# Antibody design against ribosomal protein uL29

The target is large ribosomal subunit protein uL29 from a Chlamydiia bacterium.

Target sequence: MSRATELRDQTVEELEATASDLYKELFGLRNTIKGTGARAEKPHLFKEKRQAIARIHTVLREKKKAMSGA

Starting antibody Fv, with heavy and light chains each numbered sequentially: VH: EVQLLESGGRLVQPGGSLTLSCAASGFTFSDYSMSWLRQAPGKGLEWVSGISKIGSITYYAASVKGRFTISRDNSKNTLYLQMNSLTADDTAVYYCAKGVLSPDSAGSFDYWGQGTLVTVSS VL: DIQMTQSPSTLSASVGDRVNITCRASQSISDKLAWYQQKPGKAPKFLMYKASTLNTGVPSRFSGSGSGTEFTLTISSLQPDDFATYYCQHSYSDLYTFGQGTKVEIK

Every structure and every effect on binding described here comes from computational prediction, not from measurement.

## The light chain loops and heavy CDR-H3

Q: Light Tyr92, in CDR-L3, only grazes target Thr11. What does light Tyr92→Lys do?

A: Predicted affinity increases, and this variant becomes the working design. The lysine makes only marginal contact with target Asp9 and Thr11, so direct contacts hardly explain the gain. Longer-range attraction between its positive charge and this acidic stretch of the target may contribute.

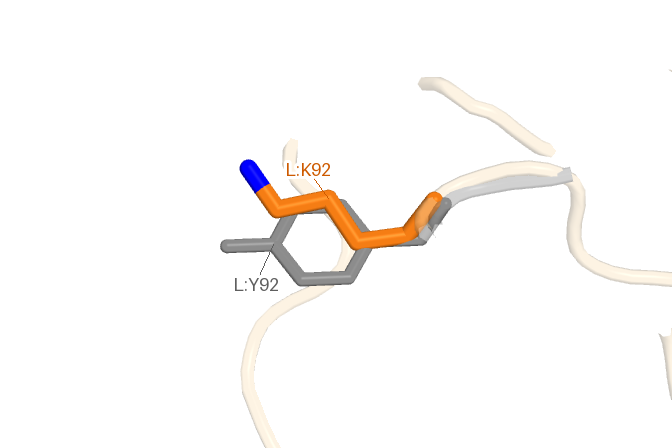
Light Tyr92→Lys, with the old side chain gray and the new one orange; target residues, blue in the close-ups, are too distant to be drawn here. Throughout, dashed lines are the polar contacts of just the one model drawn; only those that persist from model to model count as bonds in the text.

Q: Heavy Ala106, in CDR-H3, rests against target Glu13 and Glu14. How does heavy Ala106→Ser fare?

A: The calculation strongly disfavors it, and alanine stays. The variant has no reliable predicted binding arrangement, so its contacts cannot be read. One possibility is that the added hydroxyl crowds a snug site without finding a hydrogen-bond partner.

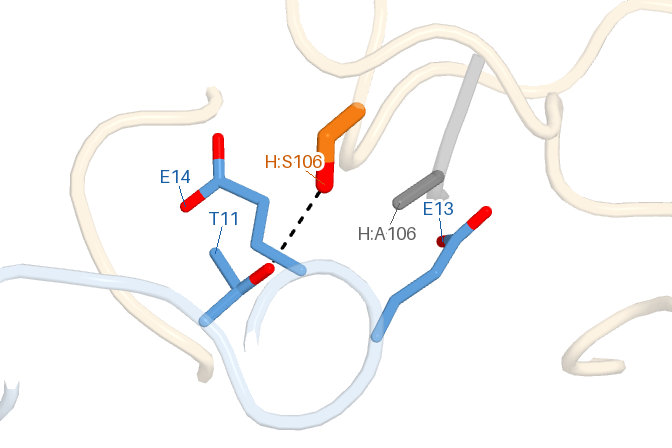
Heavy Ala106→Ser, shown with target Thr11, Glu13 and Glu14.

Q: Light Asp94, in CDR-L3, forms a salt bridge with target Lys63, hydrogen-bonds to the backbone of target Val12, and touches target Thr11 and Met67. What follows from light Asp94→Leu?

A: The modelled interaction gets much weaker, and the change is dropped. The antibody can no longer be placed on the target with confidence. Leucine branches much as aspartate does, but its side chain can neither pair with a charge nor accept a hydrogen bond, which probably accounts for the loss.

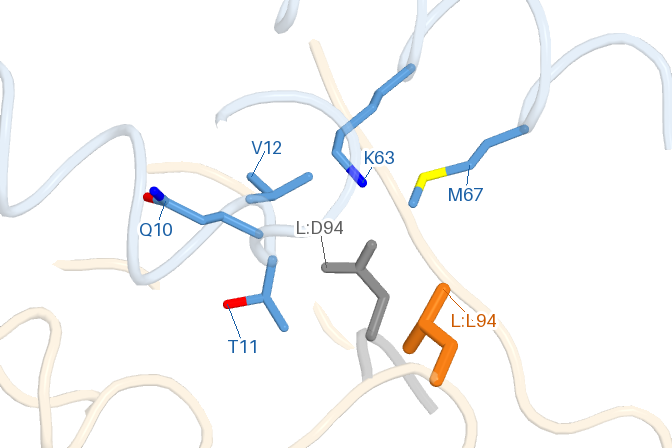
Light Asp94→Leu, overlaid on the earlier design's pose beside target Thr11, Val12, Lys63 and Met67.

Q: Heavy Ser102, in CDR-H3, just brushes target Ala17. What is the effect of heavy Ser102→Thr?

A: Predicted affinity is essentially unchanged, and the working design keeps serine. Threonine makes the same glancing contact, so its extra methyl group seems to find little to bury against.

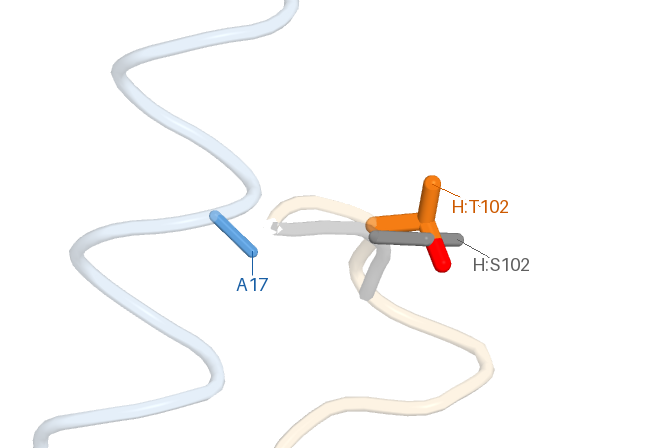
Heavy Ser102→Thr, shown with target Ala17.

Q: Light Lys32, in CDR-L1, makes a salt bridge with target Glu14. What happens with light Lys32→Tyr?

A: This change is predicted to destabilize the complex greatly and is not kept. Tyrosine still reaches target Glu14, lying against it and forming a hydrogen bond. The likely lesson is that charge matters here, and that a neutral hydrogen bond is a poor replacement for the ion pair.

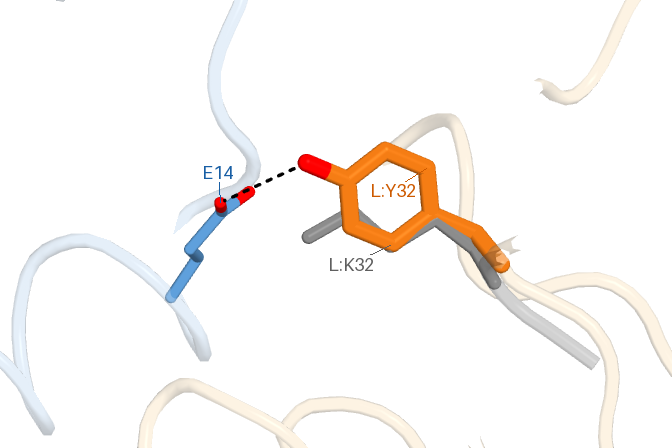
Light Lys32→Tyr, shown with target Glu14.

Q: Light Asp94 still links target Lys63 and the Val12 backbone while touching Thr11 and Met67. How does light Asp94→Ile compare with the working design?

A: Predicted affinity decreases sharply, so aspartate remains. As with leucine, no dependable model of the complex emerges. Moving the branch point does not help, which suggests that the missing carboxylate matters more than the shape of its replacement.

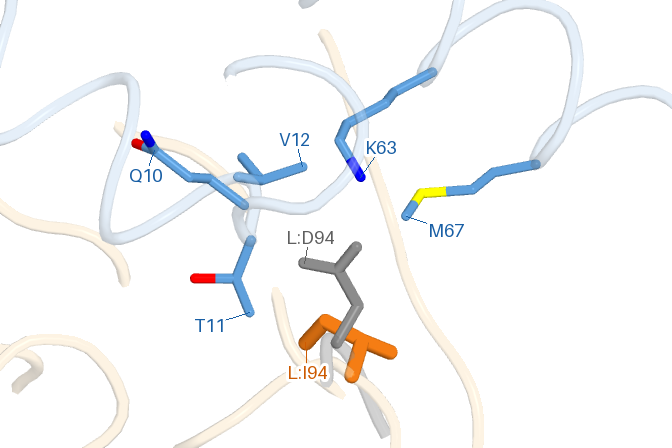
Light Asp94→Ile, overlaid on the earlier design's pose beside target Thr11, Val12, Lys63 and Met67.

## Heavy CDR-H2 and CDR-H3 along the target helix

Q: Heavy Lys53, in CDR-H2, has only a faint contact with target Glu16. What does heavy Lys53→Phe bring?

A: The modelled interaction gets stronger, and heavy Phe53 joins light Lys92 in the working design. The new residue lies against target Glu16 and hydrogen-bonds to it through its own backbone. Its neighbor, heavy Ile54, also gains a backbone hydrogen bond to Glu16, along with packing against target Glu16 and Leu60.

The loop appears to settle so that its backbone can hold the carboxylate. Unlike light Lys32, the old lysine has no salt bridge to lose, so removing its charge probably costs little.

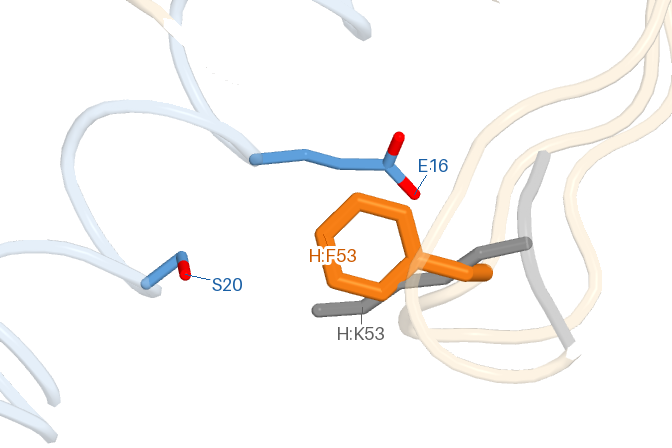
Heavy Lys53→Phe, shown with target Glu16 and Ser20.

Q: Heavy Leu101, in CDR-H3, sits against target Ser20. How does the complex respond to heavy Leu101→Phe?

A: The variant is heavily disfavored by the calculation, and leucine is retained. The ring touches more of the target, spanning Glu16, Ala17 and Ser20. However, heavy Phe53 and Ile54 both lose their backbone hydrogen bonds to target Glu16, and Ile54 stops packing against it. The larger side chain seems to gain its contacts at the expense of more valuable ones in the neighboring loop.

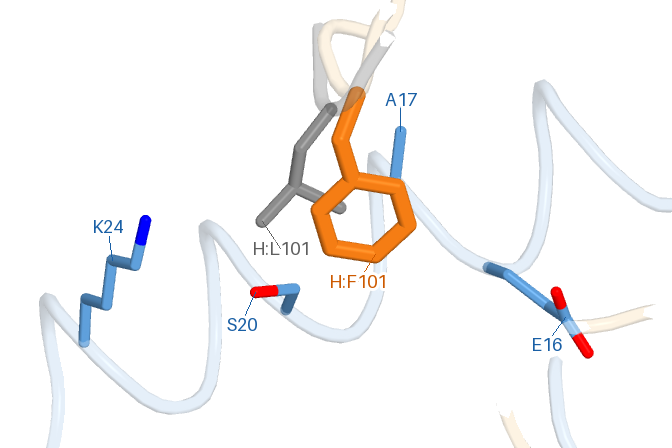
Heavy Leu101→Phe, shown with target Glu16, Ala17, Ser20 and Lys24.

## The surroundings of target Glu13 and light CDR-L3

Q: Heavy Gly99, in CDR-H3, scarcely reaches target Glu13. What comes of heavy Gly99→Lys?

A: Predicted affinity decreases, and glycine stays. The lysine packs against target Glu13 and forms a salt bridge with it, while heavy Ser33 gains a hydrogen bond to target Glu16. These contacts do not explain the decline. The cost may lie in burying a long, charged side chain or in losing glycine's backbone freedom.

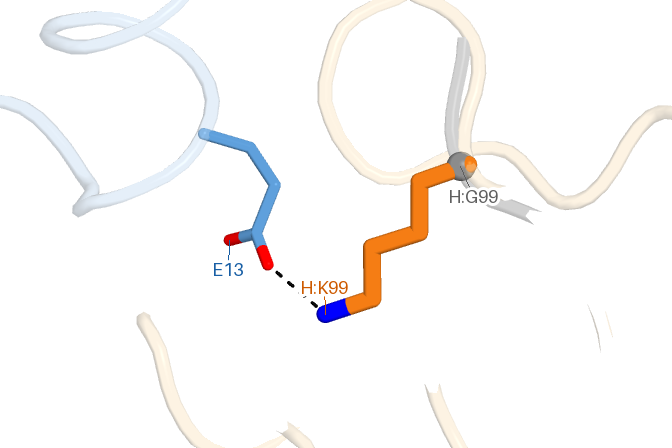
Heavy Gly99→Lys, shown with target Glu13.

Q: Light Tyr96, in CDR-L3, both leans on target Glu13 and hydrogen-bonds to it. What does light Tyr96→Trp do?

A: It is predicted to destabilize the complex and is set aside. Tryptophan keeps the packing but loses the hydrogen bond. Elsewhere, the heavy Gly55 backbone gains a hydrogen bond to target Glu16 and heavy Tyr59 meets target Val12, while heavy Lys65 loses its hydrogen bond to the backbone of target Met67. The bulkier ring may shift the interface enough for the losses to outweigh the gains.

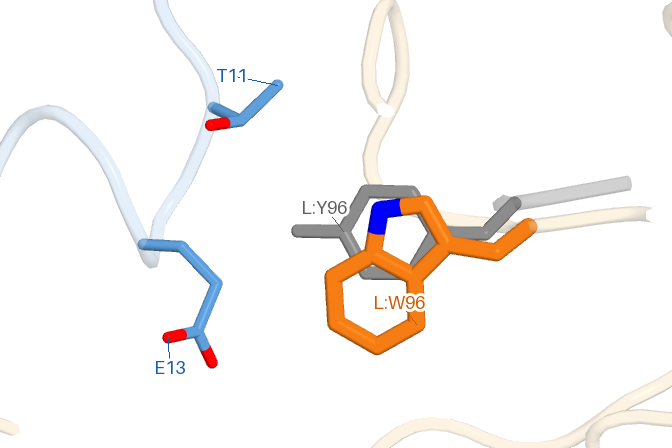
Light Tyr96→Trp, shown with target Thr11 and Glu13.

Q: Light Asp94 retains its contacts with target Thr11, Val12, Lys63 and Met67. With heavy Phe53 now present, how does light Asp94→Leu fare?

A: Once again the modelled interaction gets far weaker, and the working design is unaltered. The placement of the antibody is again uncertain. The added CDR-H2 contacts apparently cannot make up for the loss of this aspartate.

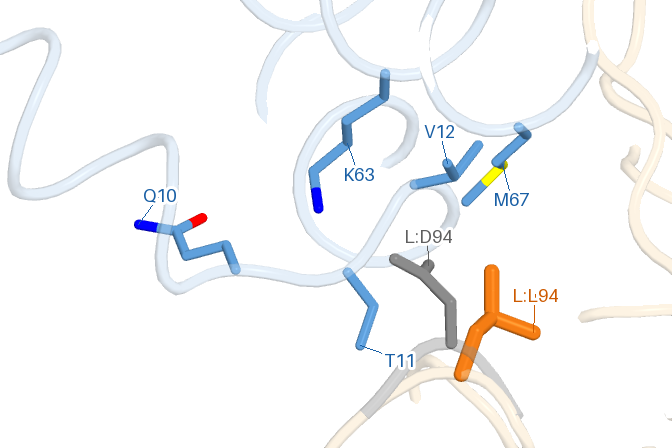
Light Asp94→Leu, superimposed on the earlier design's pose with target Thr11, Val12, Lys63 and Met67.

Q: Light Tyr96 still offers packing and a hydrogen bond to target Glu13. What is the result of light Tyr96→Glu?

A: A large decrease in predicted affinity follows, so tyrosine is kept. The prediction yields no trustworthy arrangement of the two proteins. The change removes the ring and probably puts a negative charge beside target Glu13, where repulsion could explain why it does more harm than tryptophan.

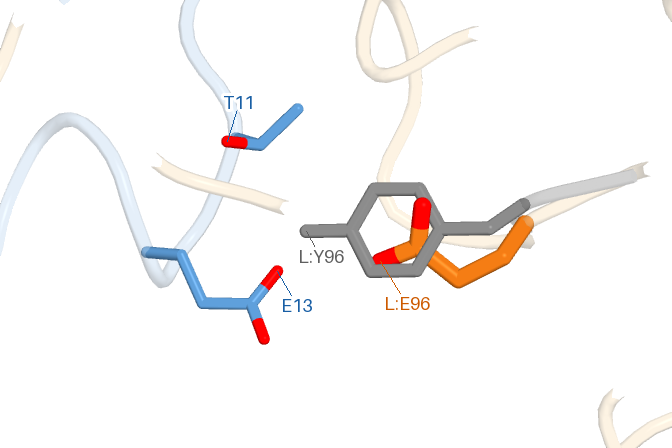
Light Tyr96→Glu, shown with target Thr11 and Glu13.

## Where heavy CDR-H2 and light CDR-L3 meet the target helices

Q: Heavy Gly55, in CDR-H2, hydrogen-bonds through its backbone to target Lys64. What happens with heavy Gly55→Trp?

A: The change is predicted to stabilize the complex and enters the working design. Tryptophan contacts target Glu16 and Ala19 on one helix and target Ile53, Ile56, His57 and Leu60 on another. It also hydrogen-bonds to His57, and its backbone now bonds to Glu16 in place of Lys64.

Nearby, heavy Ser52, Phe53 and Ile54 gain packing against target Glu16, Ser20 and Ala19, respectively. Packing is lost between heavy Ile54 and target Leu60, heavy Leu101 and target Ser20, and light Tyr96 and target Glu13. Covering a largely nonpolar patch between the helices with the broad indole ring probably more than repays those losses.

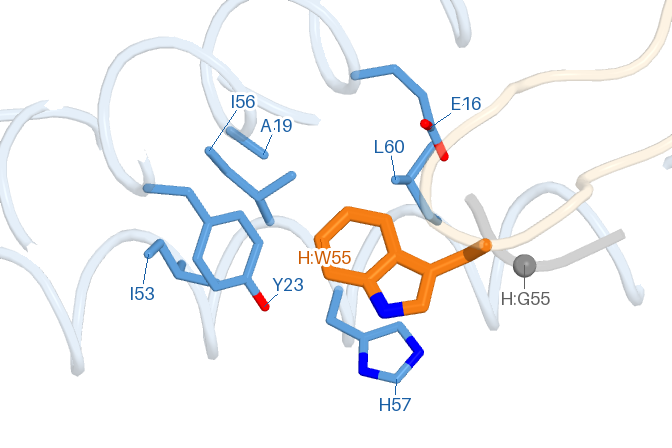
Heavy Gly55→Trp, shown with target Glu16, Ala19, Tyr23, Ile53, Ile56, His57 and Leu60.

Q: Light Asp94 now lies against target Thr11 and Val12, keeping its hydrogen bond to the Val12 backbone and its salt bridge with target Lys63. What does light Asp94→Phe do?

A: The calculation disfavors it by a wide margin, and aspartate stays. Phenylalanine merely skims target Thr11, although light Tyr96 regains its hydrogen bond and packing with target Glu13. Leucine, isoleucine and phenylalanine all lack the carboxylate, making lost polar contacts the simplest shared explanation.

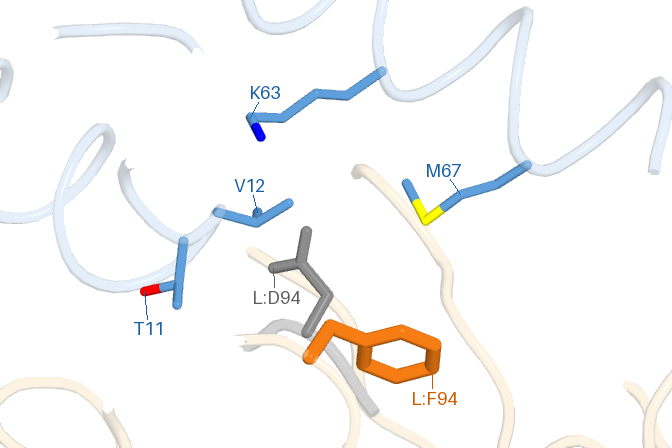
Light Asp94→Phe, shown with target Thr11, Val12, Lys63 and Met67.

## Across the heavy chain loops

Q: Heavy Ser33, in CDR-H1, hydrogen-bonds to target Glu13. What is the effect of heavy Ser33→Thr?

A: The modelled interaction is about as strong as before, and serine is retained. Threonine packs against target Glu13 instead of bonding to it. That glutamate gains hydrogen bonds from the heavy Gly107 backbone and light Tyr96, and trades packing with heavy Tyr59 for packing with light Tyr96. These exchanges seem to cancel out.

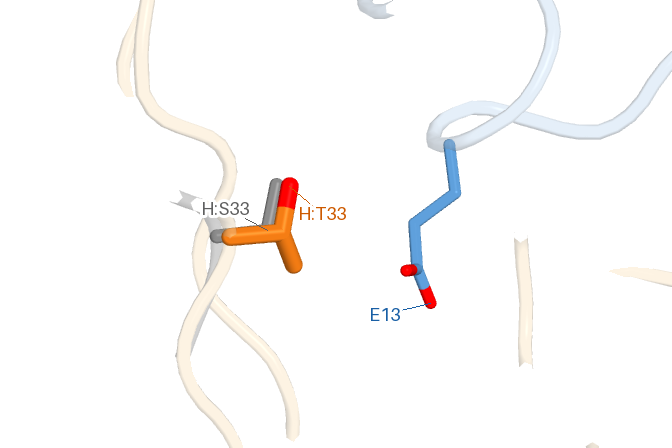
Heavy Ser33→Thr, shown with target Glu13.

Q: Heavy Pro103, in CDR-H3, rests on target Ala17. How does heavy Pro103→Glu turn out?

A: Predicted affinity hardly moves, so the working design keeps proline. The glutamate touches target Glu14 instead of Ala17. The position may be exposed enough for water to screen the neighboring negative charges.

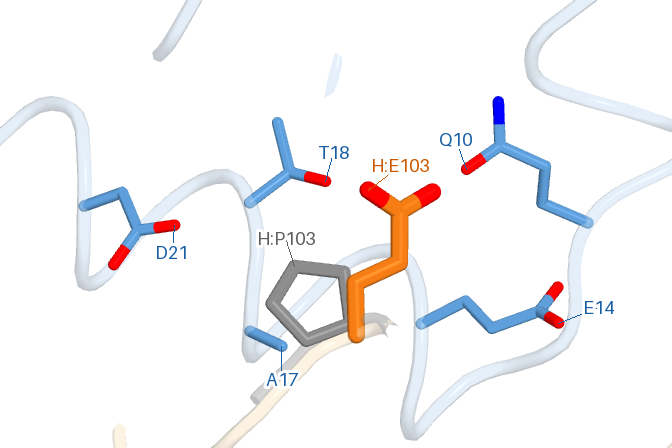
Heavy Pro103→Glu, shown with target Gln10, Glu14, Ala17, Thr18 and Asp21.

Q: Heavy Ile57, in CDR-H2, nestles against target Val12, Leu60 and Lys64. What follows from heavy Ile57→Asp?

A: The modelled interaction gets weaker, and the change is discarded. Aspartate gives up that packing and brings its negative charge close to target Glu16, while heavy Trp55 loses its hydrogen bond to target His57. Lost hydrophobic contact and charge repulsion probably both contribute.

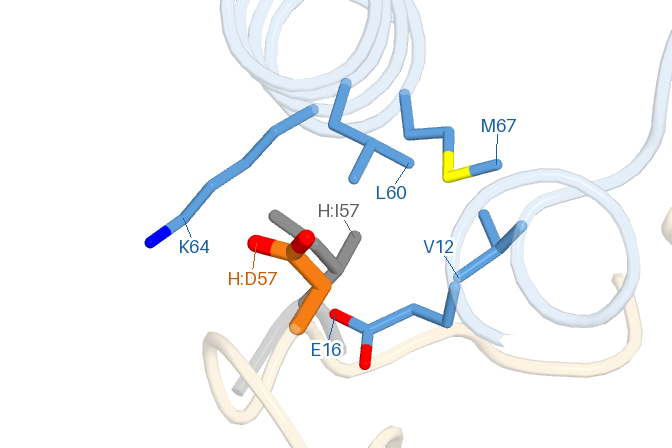
Heavy Ile57→Asp, shown with target Val12, Glu16, Leu60, Lys64 and Met67.

## The whole interface

The best design overall combines light Tyr92→Lys with heavy Lys53→Phe/Gly55→Trp. Its predicted affinity is far higher than that of the starting antibody, and its interface is modelled with confidence.

Final sequence: VH: EVQLLESGGRLVQPGGSLTLSCAASGFTFSDYSMSWLRQAPGKGLEWVSGISFIWSITYYAASVKGRFTISRDNSKNTLYLQMNSLTADDTAVYYCAKGVLSPDSAGSFDYWGQGTLVTVSS VL: DIQMTQSPSTLSASVGDRVNITCRASQSISDKLAWYQQKPGKAPKFLMYKASTLNTGVPSRFSGSGSGTEFTLTISSLQPDDFATYYCQHSKSDLYTFGQGTKVEIK

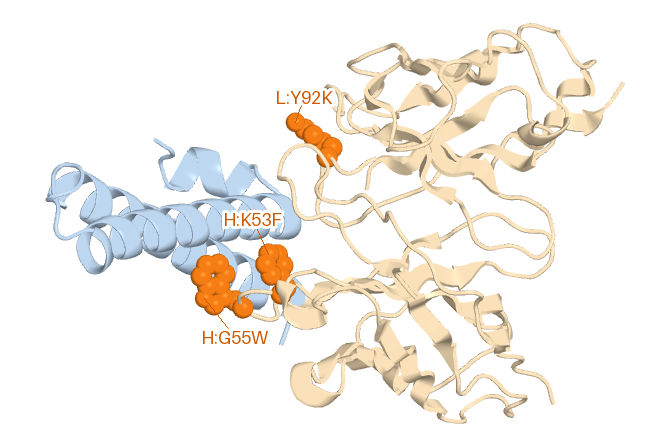
The final complex, with the target pale blue, the antibody pale orange and the side chains that differ from the start as orange spheres.

The predictions favor a heavy CDR-H2 that holds target Glu16 and covers the nonpolar surface beside it. Heavy Ser52 and the backbones of heavy Phe53, Ile54 and Trp55 supply the hydrogen bonds. Aromatic side chains suit heavy positions 53 and 55, with tryptophan spanning the two helices, and hydrophobic isoleucine suits heavy position 57.

In the light chain, the calculation favors complementary charges: Asp94 for target Lys63 and the Val12 backbone, and Lys32 for target Glu14. Lysine is also preferred to tyrosine at light position 92, for less certain reasons. Around target Glu13, the favored design has hydrogen bonds from heavy Ser33 and Tyr59, small residues at heavy Gly99 and Ala106, and tyrosine at light position 96. Heavy positions 33, 102 and 103 each tolerate the one alternative tried.

The predictions argue against replacing either light chain salt bridge with a hydrophobic or aromatic residue, placing an acid at light position 96 or heavy position 57, and enlarging heavy Gly99, Leu101 or Ala106 or light Tyr96. Extra contacts alone do not ensure higher predicted affinity, so each change is best judged together with its effects on the neighboring loops.